Sequence changes in a minibinder against a Ferroplasma Panacea domain protein

The surface covered by the binder was a largely helical face of the antitoxin SocA-like Panacea domain-containing protein from Ferroplasma, where leucine, phenylalanine and methionine side chains lay among polar and charged residues. The binder was a helical protein of 66 residues. All structures and outcomes described here were computed, with each sequence change judged from the score of a predicted interface and none measured.

Target sequence: MSKDIKKLIAYFNYLGIKFNINSFEERFQIQKIAFILKTMGMELNYNFHLWKHRPYSSSLAKDYYDINNDNHNFNNSGYIIPEREKIILDKFINIFDTNIIQMESASTIMLLNLTYEDVELVEKKMKEIKPHLSDMDIINGQNKAKELLFKDEFLTDELKSEMMEWDNID

Starting binder sequence: MFLRELKKVAKFKNLEAKKKAADILKQRYDNLIKDFLKSVDDPEDKKAAQKNYDEFIELYEEIKSE

Folding the sequences together gives this model.
């Protein structure tokens, strides 16, 4: 069992999300969550590209199929999550909770953003490749993709403190 | 997105916050872009992604030199 798949199993348990590979949707949920966590700065050695309009890593797929073939436990990998990684996981919960539509929207937008800088072009491409997503799903996904980059910790205690200090000078 | 957001970071008044935000944007872009460029098939998409990254790095270095 690779180090990265052990981490990912522990993360899913922490998030309260079931780690299953029985269906296409379950396998791609693993891909989306891993991609989002990597985007947020989690150290995962999986390479993602756009495959059938979804983020996809073949090495991640190999890892979870290898676990299934070896009858390993998907519920407990033995990996102990350090505090810095729990901070990332808590932020994931704050942004998404368990909203799979928003995870799909935000993760696909993050991939499109690697190619397209124009917000309107990204939205047009989203409508073309994800026709089941509403306009609001795409707008919310854009906002959540931005949250993945600029969490409140950039507008952090340090910056917030300076802004509050500035307001109090009067 | 990354370049667009870095342009907003460039307008921050607090220099330390500006550099920290730029560093995190670069770290997250680097985590994604190198592997994406290796896997993208469409040569126009690859060219666009590379151009956006190069422009990002140019602005990033300007911010770091402040």
């Amino acid at each position: 069992m690779s180090k990265d798949i052990k981490k990912l199993i522990a993360y899913f348990n922490y998030l309260g999300i079931k780690f299953n590979i029985n269906s296409f949707e379950e396998r791609f949920q693993i891909q989306k969550i891993a991609f989002i966590l990597k985007t947020m700065g989690m150290e995962l050695n999986y390479n993602f590209h756009l495959w059938k309009h979804r983020p996809y890593s073949s090495s991640l797929a190999k890892d979870y199929y290898d676990i299934n073939n070896d009858n390993h436990n998907f519920n407990n990998s033995g990996y102990i999550i350090p505090e810095r990684e729990k901070i990332i996981l808590d932020k994931f919960i704050n942004i998404f909770d368990t909203n799979i539509i928003q995870m799909e929207s935000a993760s696909t937008i993050m991939l499109l953003n690697l190619t397209y800088e124009d917000v309107e072009l990204v939205e047009k491409k989203m409508k073309e490749i994800k026709p089941h997503l509403s306009d609001m799903d795409i707008i919310n996904g854009q906002n959540k993709a931005k949250e993945l980059l600029f969490k409140d910790e950039f507008l952090t205690d340090e910056l917030k403190s300076e802004m509050m200090e500035w307001d109090n000078i009067d | 997105m990354f370049l667009r957001e870095l342009k907003k970071v460039a307008k921050f008044k607090n220099l330390e916050a500006k550099k920290k935000a730029a560093d995190i944007l670069k770290q997250r872009y680097d985590n994604l872009i190198k592997d994406f460029l290796k896997s993208v098939d469409d040569p126009e998409d690859k060219k666009a992604a590379q151009k956006n990254y190069d422009e990002f790095i140019e602005l990033y270095e300007e911010i770091k030199s402040e």

In the starting model, the binder's N-terminus lay against target N113, E117, A145 and L149. Its second helix ran past target F154, F150, L149 and L114 toward K38 and H49, and its third helix met target T115 and Y116. In each round, a script introduced one or more mutations into the parent sequence, meaning the best binder so far, and the result was compared with that parent.

The first round combined K8→Y and S39→R, and predicted binding was greatly reduced. Binder K8 had been near the like charge of target K146, and binder S39 had rested against target H49. The variant could not be placed reliably on the target, so any benefit from removing the repulsion was unknown and neither mutation could be singled out. The parent was kept.

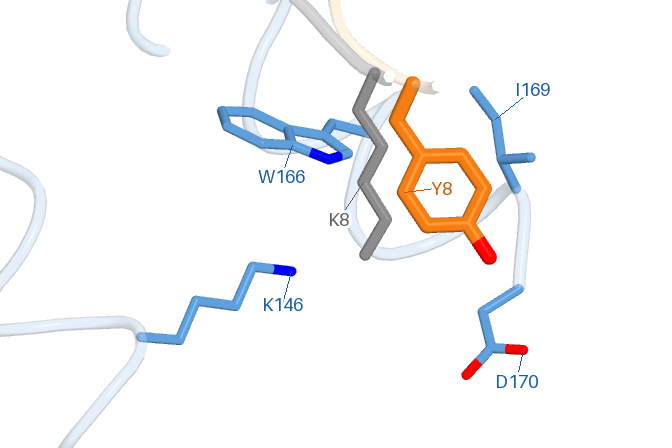
K8→Y near target K146, W166, I169 and D170, with the old side chain in gray, the new one in orange and target residues in blue. Only one of the repeated predictions is pictured each time, with dashes for its possible hydrogen bonds; the text goes by what most predictions agree on, which may be fewer bonds.

With F2→H, E16→P and A21→M in round 2, computed binding went down. Binder F2 had contacted target L114 and L149, A21 had grazed target F150, and E16 had no consistent partner. No dependable binding geometry emerged. A more polar ring among leucines, a proline in a helix or added bulk at position 21 could each have been responsible, and all were discarded.

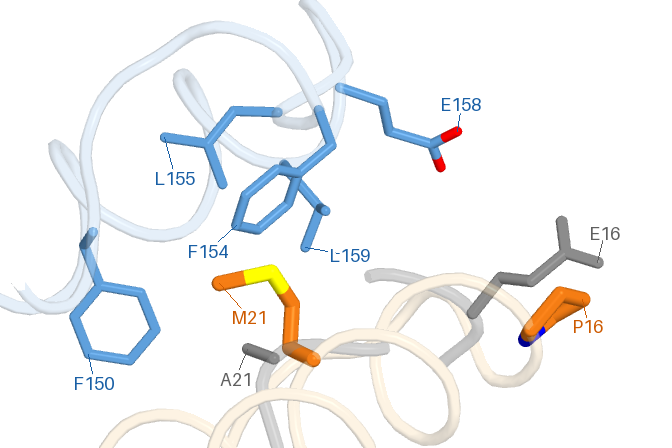
A21→M and E16→P, shown with target F150, F154, L155, E158 and L159.

Round 3 tested R28→D, which left predicted binding about the same. In the binder's second helix, arginine had lain against target M40 and L149 and hydrogen-bonded to their backbones. Aspartate retained contact with L149 and formed a salt bridge with target K151, which may have offset the lost hydrogen bonds. Arginine stayed in the parent sequence.

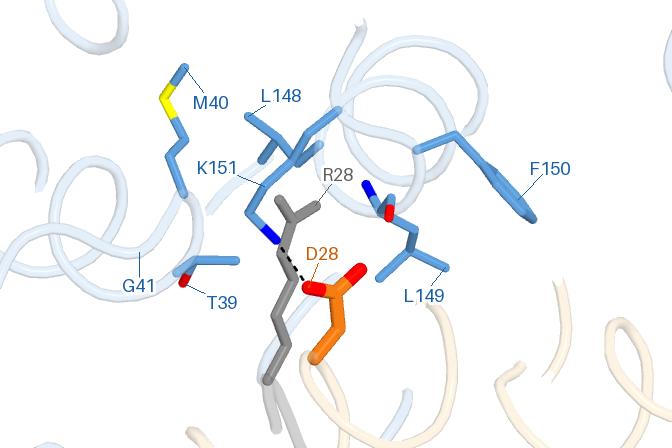
R28→D beside target M40, L149, F150 and K151.

E66→Q, in round 4, also ranked level with the parent. Neither residue at the binder's C-terminus made lasting contact with the target, consistent with this charge mattering little to the interface. The mutation was not retained.

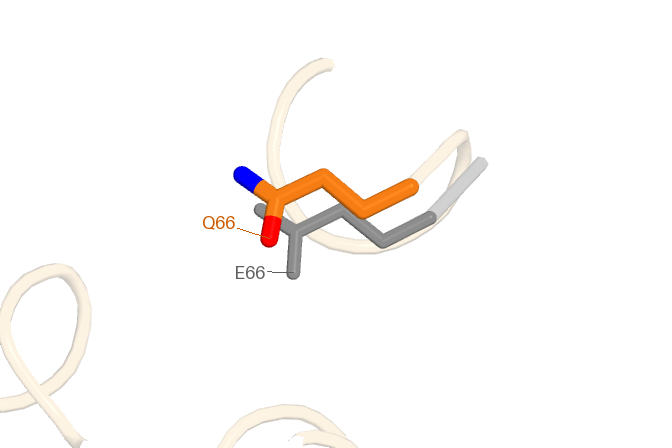
E66→Q, with no target residue near enough to be drawn.

After L3→W in round 5, predicted binding was essentially unchanged. Binder L3 had touched target E117 and hydrogen-bonded to it through the main chain, whereas tryptophan only brushed it. Binder M1 and F2 gained contact with target F150, but M1 lost target M110, A145 and L149. The larger ring appeared to rearrange the N-terminus for no net gain, and leucine was kept.

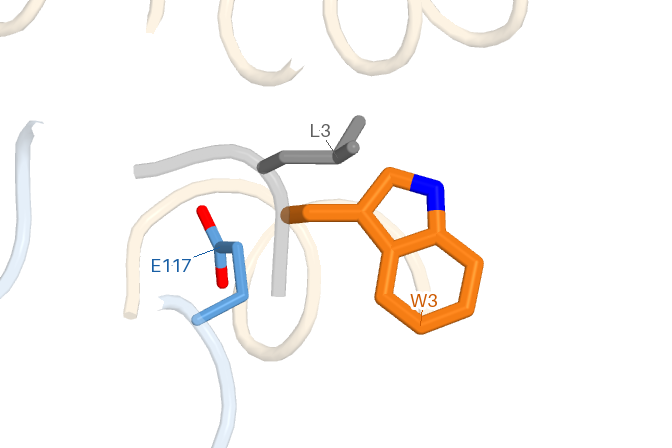
L3→W next to target E117.

Round 6 brought together M1→F, F36→L and D45→E, and the variant was far inferior by the score. Binder M1 had nestled among target M110, N113, A145 and L149, F36 had covered target L111 and L114, and D45 had hydrogen-bonded to target Y116. With separate parts of the interface altered at once and the modelled complex too uncertain to interpret, the cause remained unresolved. None was adopted.

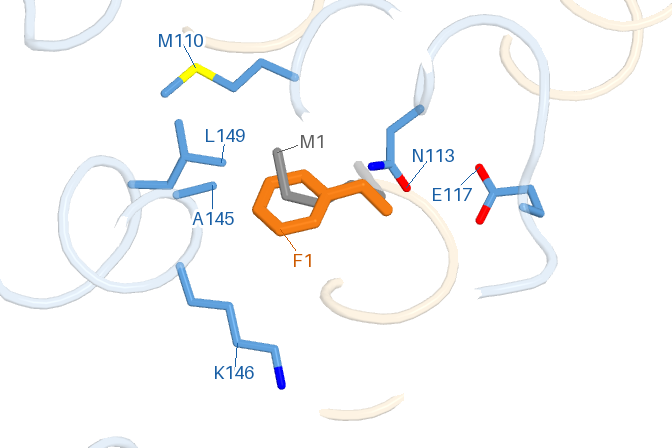
M1→F among target M110, N113, E117, A145, K146 and L149.

In round 7, L25→F, F36→H and S39→Q were introduced, and predicted binding improved. All lay in the binder's second helix. F25 kept the leucine's contact with target F150 but not with L149, and Q39 stayed against target H49. H36 gave up target L111, remained on L114 and added a hydrogen bond to T115. Histidine plausibly suited this boundary between nonpolar and polar surface, since its ring offers both a flat face and hydrogen-bonding nitrogens, although its contribution was not isolated. The triple mutant became the parent sequence.

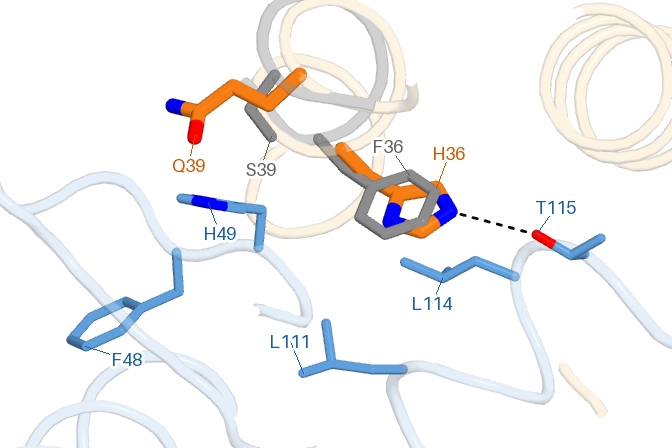
F36→H and S39→Q with target F48, H49, L111, L114 and T115.

Round 8 paired R4→A with A48→I, and computed binding went up. Binder position 4 lost its salt bridge with target E117, but A4 hydrogen-bonded to that residue through its backbone, as L3 now did again. In the third helix, I48 rested on target T115, which alanine had scarcely reached, and binder A49 joined it there. Better coverage of the threonine may have helped, though the two effects could not be separated. Both mutations were carried forward.

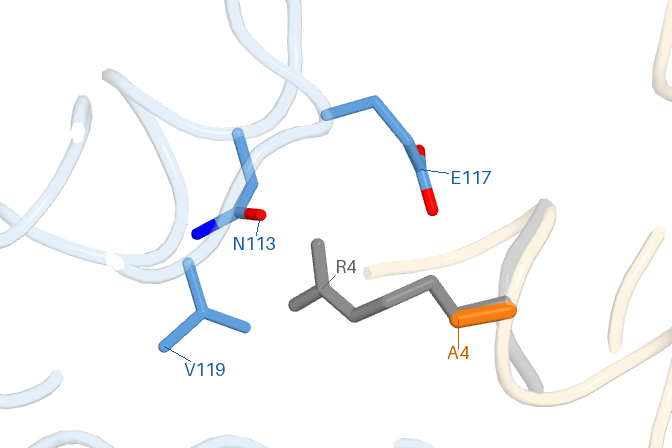
R4→A near target N113, E117 and V119.

The M1→I variant of round 9 ranked worse. Isoleucine preserved the backbone hydrogen bonds to target N113 and E117, kept the contacts with A145, K146 and F150, and added L149. Further away, binder L32 lost target F35. The local contacts did not account for the decline, although a side chain branched near its base may fit less easily than flexible methionine. M1 was retained.

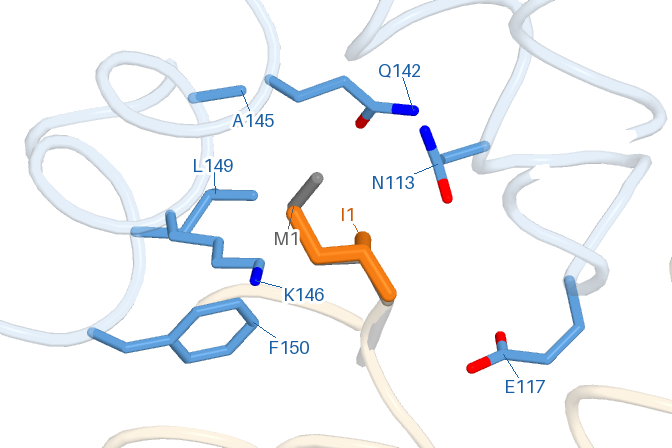
M1→I surrounded by target N113, E117, A145, K146, L149 and F150.

A17→I, in round 10, was superior by the score. Near the start of the binder's second helix, alanine had only skimmed target T156 and L159. Isoleucine reached target F154 and E158, and binder K20 and A21 also settled against F154, while binder K8 exchanged target W166 and D167 for E162. The larger nonpolar side chain probably helped to bury the F154 ring. This variant became the parent sequence.

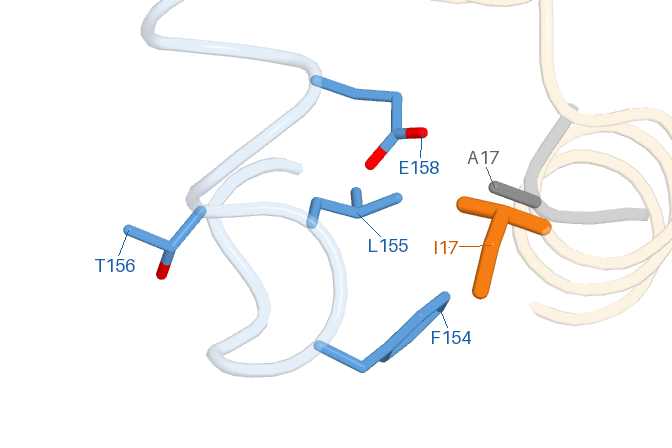
A17→I facing target F154, L155, T156 and E158.

Predicted binding was reduced by M1→L in round 11. Leucine maintained the backbone hydrogen bonds to target N113 and E117 but lost A145, and binder I17 and F12 lost target F154 and E158, respectively. Together with the isoleucine result, this suggested that hydrophobicity was not enough at position 1 and that methionine's unbranched shape mattered. The parent stood.

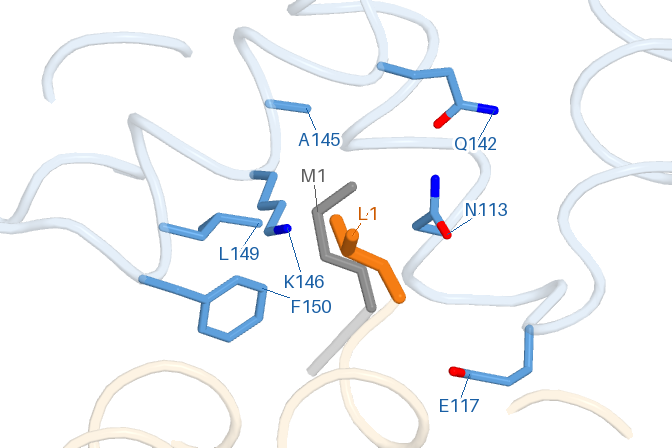
M1→L with target N113, E117, A145, K146 and F150.

In round 12, the L32→V variant ranked better. Midway along the binder's second helix, valine kept the leucine's contacts with target F35, T39 and L114 and added K38. The adjacent binder N31 gained hydrogen bonds to the backbone of target K38 and T39. A shorter side chain may have let the helix sit closer while still covering the nonpolar patch. V32 was carried forward.

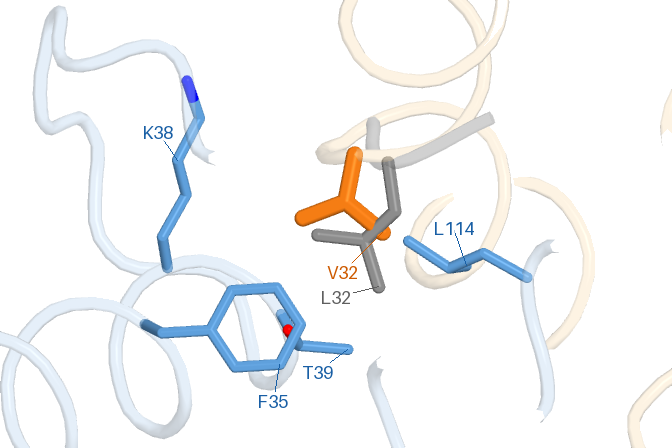
L32→V against target F35, K38, T39 and L114.

Q39→F made little difference to computed binding in round 13. By this stage, binder Q39 hydrogen-bonded to target H49 and to the backbone of target F48. Phenylalanine lost these bonds but still lay against H49, so aromatic contact may have compensated for them. Glutamine remained in the parent.

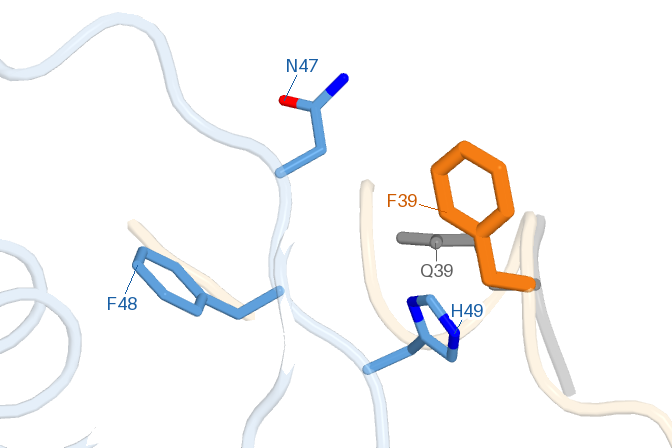
Q39→F beside target N47, F48 and H49.

Round 14 introduced F12→L, with no appreciable change in predicted binding. In the loop following the binder's first helix, phenylalanine had touched target E158. Leucine met target L159 and E162 instead, while binder V9 reached target L155 and binder K13 formed a backbone hydrogen bond to E162. The arrangements seemed roughly equivalent, and F12 was kept.

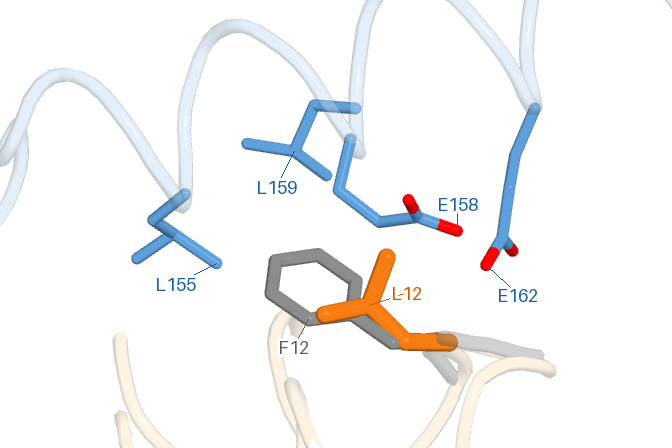
F12→L near target L155, E158, L159 and E162.

With A21→H in round 15, computed binding went down. Histidine touched target F154 and L155 as alanine had, but binder I17 lost F154 and binder F25 lost L155. A bulkier, more polar residue between these helical neighbors probably held them away from the nonpolar surface, a reading compatible with round 2. Alanine was retained.

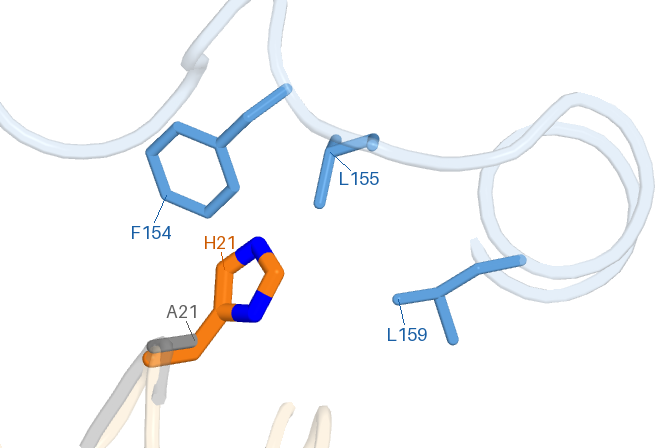
A21→H against target F154, L155 and L159.

Round 16 combined M1→F and V32→W, and the design ranked far worse. Binder F1 gained target Q142, K146 and L149 but lost the backbone hydrogen bond to N113. Binder W32 traded target T39 for F48, and binder I17 and K20 both left target F154. Either large ring might have displaced the binder, and neither mutation was kept.

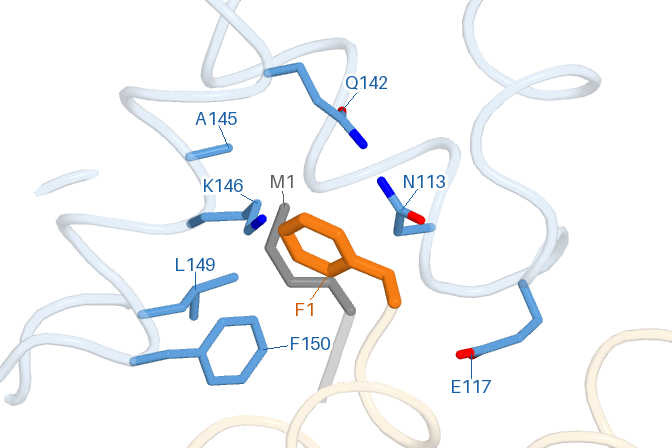
M1→F with target N113, E117, Q142, A145, K146, L149 and F150.

R28→K, in round 17, sharply reduced predicted binding. Like arginine, binder K28 formed a salt bridge with target D152, hydrogen-bonded to the backbone of target L149 and lay near the like charge of target K91. It lost target M40, while binder I17 and A21 lost target F154 and L155, respectively. Positive charge alone was evidently insufficient. Aspartate had also lost M40 without penalty in the starting sequence, however, so the contacts did not fully explain this drop, which may have depended on the intervening mutations. R28 stayed.

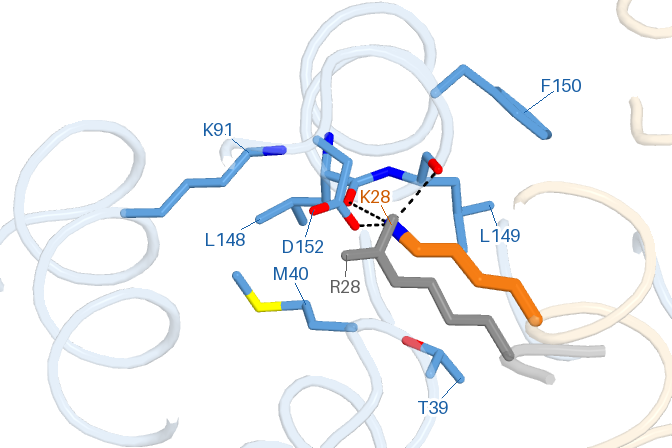
R28→K among target M40, K91, L149, F150 and D152.

The A21→F, R28→W and D45→S variant of round 18 was much inferior by the score. It placed a large ring where binder A21 had fitted against target F154 and L155, removed the arginine that paired with target D152, and shortened the residue that hydrogen-bonded to target Y116. The prediction did not settle on a credible complex, leaving the individual effects unknown. The parent was unchanged.

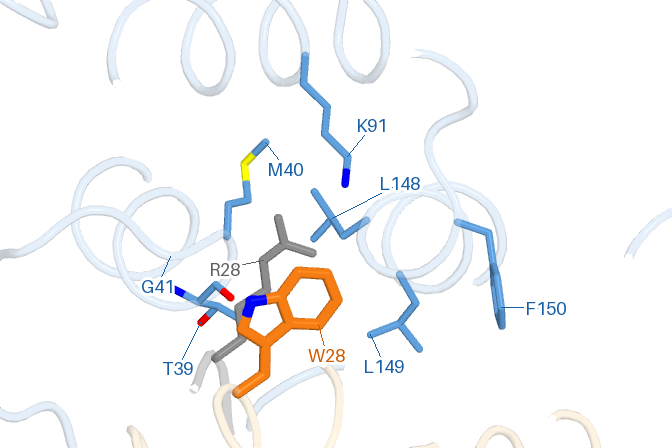
R28→W near target T39, M40, K91, L149 and F150.

In round 19, M1→Y and I24→R were made together, and computed binding fell steeply. Binder Y1 kept the backbone hydrogen bonds, reached target I109 and added hydrogen bonds to target Q142. Binder R24 exchanged the isoleucine's contact with target F154 for a salt bridge with D152, and binder N31 lost its bond to target T39. The new polar contacts apparently did not make up for replacing methionine, uncovering part of F154, or both. Neither mutation was adopted.

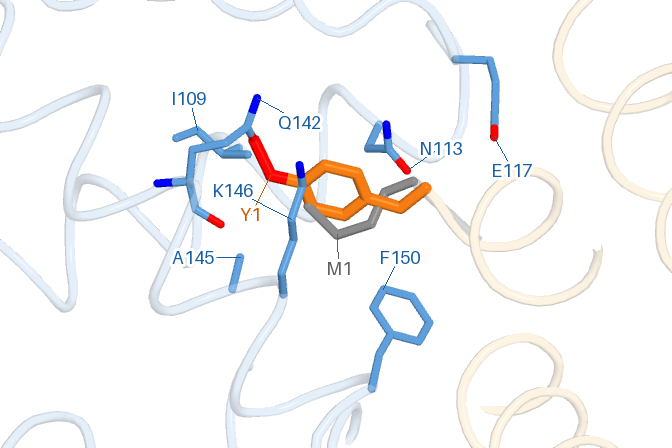
M1→Y with target I109, N113, E117, Q142, A145, K146 and F150.

The best design overall was therefore the parent sequence established in round 12, carrying R4→A, A17→I, L25→F, L32→V, F36→H, S39→Q and A48→I. It ranked far better than the starting design, and its interface was predicted with confidence.

Final binder sequence: MFLAELKKVAKFKNLEIKKKAADIFKQRYDNVIKDHLKQVDDPEDKKIAQKNYDEFIELYEEIKSE

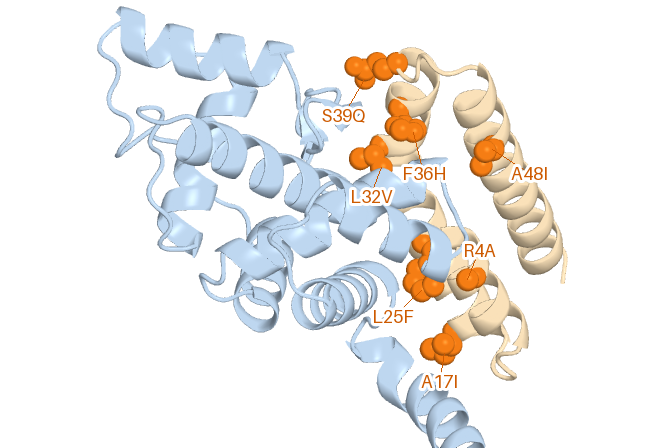
The final complex, with the target in pale blue, the binder in pale orange and side chains that differ from the start as orange spheres.

Taken together, the predictions favored a binder that covered the target's nonpolar patches with closely fitted side chains. Methionine was preferred at binder position 1, against target N113, A145 and F150, with the N-terminal backbone hydrogen-bonded to N113 and E117. Around target F150, F154 and L155, the favored arrangement had isoleucine at binder position 17 and a small alanine at 21, accompanied by nonpolar I24 and F25. A compact valine at position 32 suited target F35, T39 and L114, and arginine was favored over lysine at position 28, beside target M40, L149 and D152. Binder H36 and I48 contacted target T115 in the best design, with D45 bonded to Y116, although none was tested alone. Binder positions 3, 12, 39 and 66 tolerated the single substitutions tried. The predictions argued against branched replacements for M1, histidine at 21 and lysine at 28 and, less conclusively because other mutations accompanied them, against large aromatic residues at positions 1, 21, 28 and 32.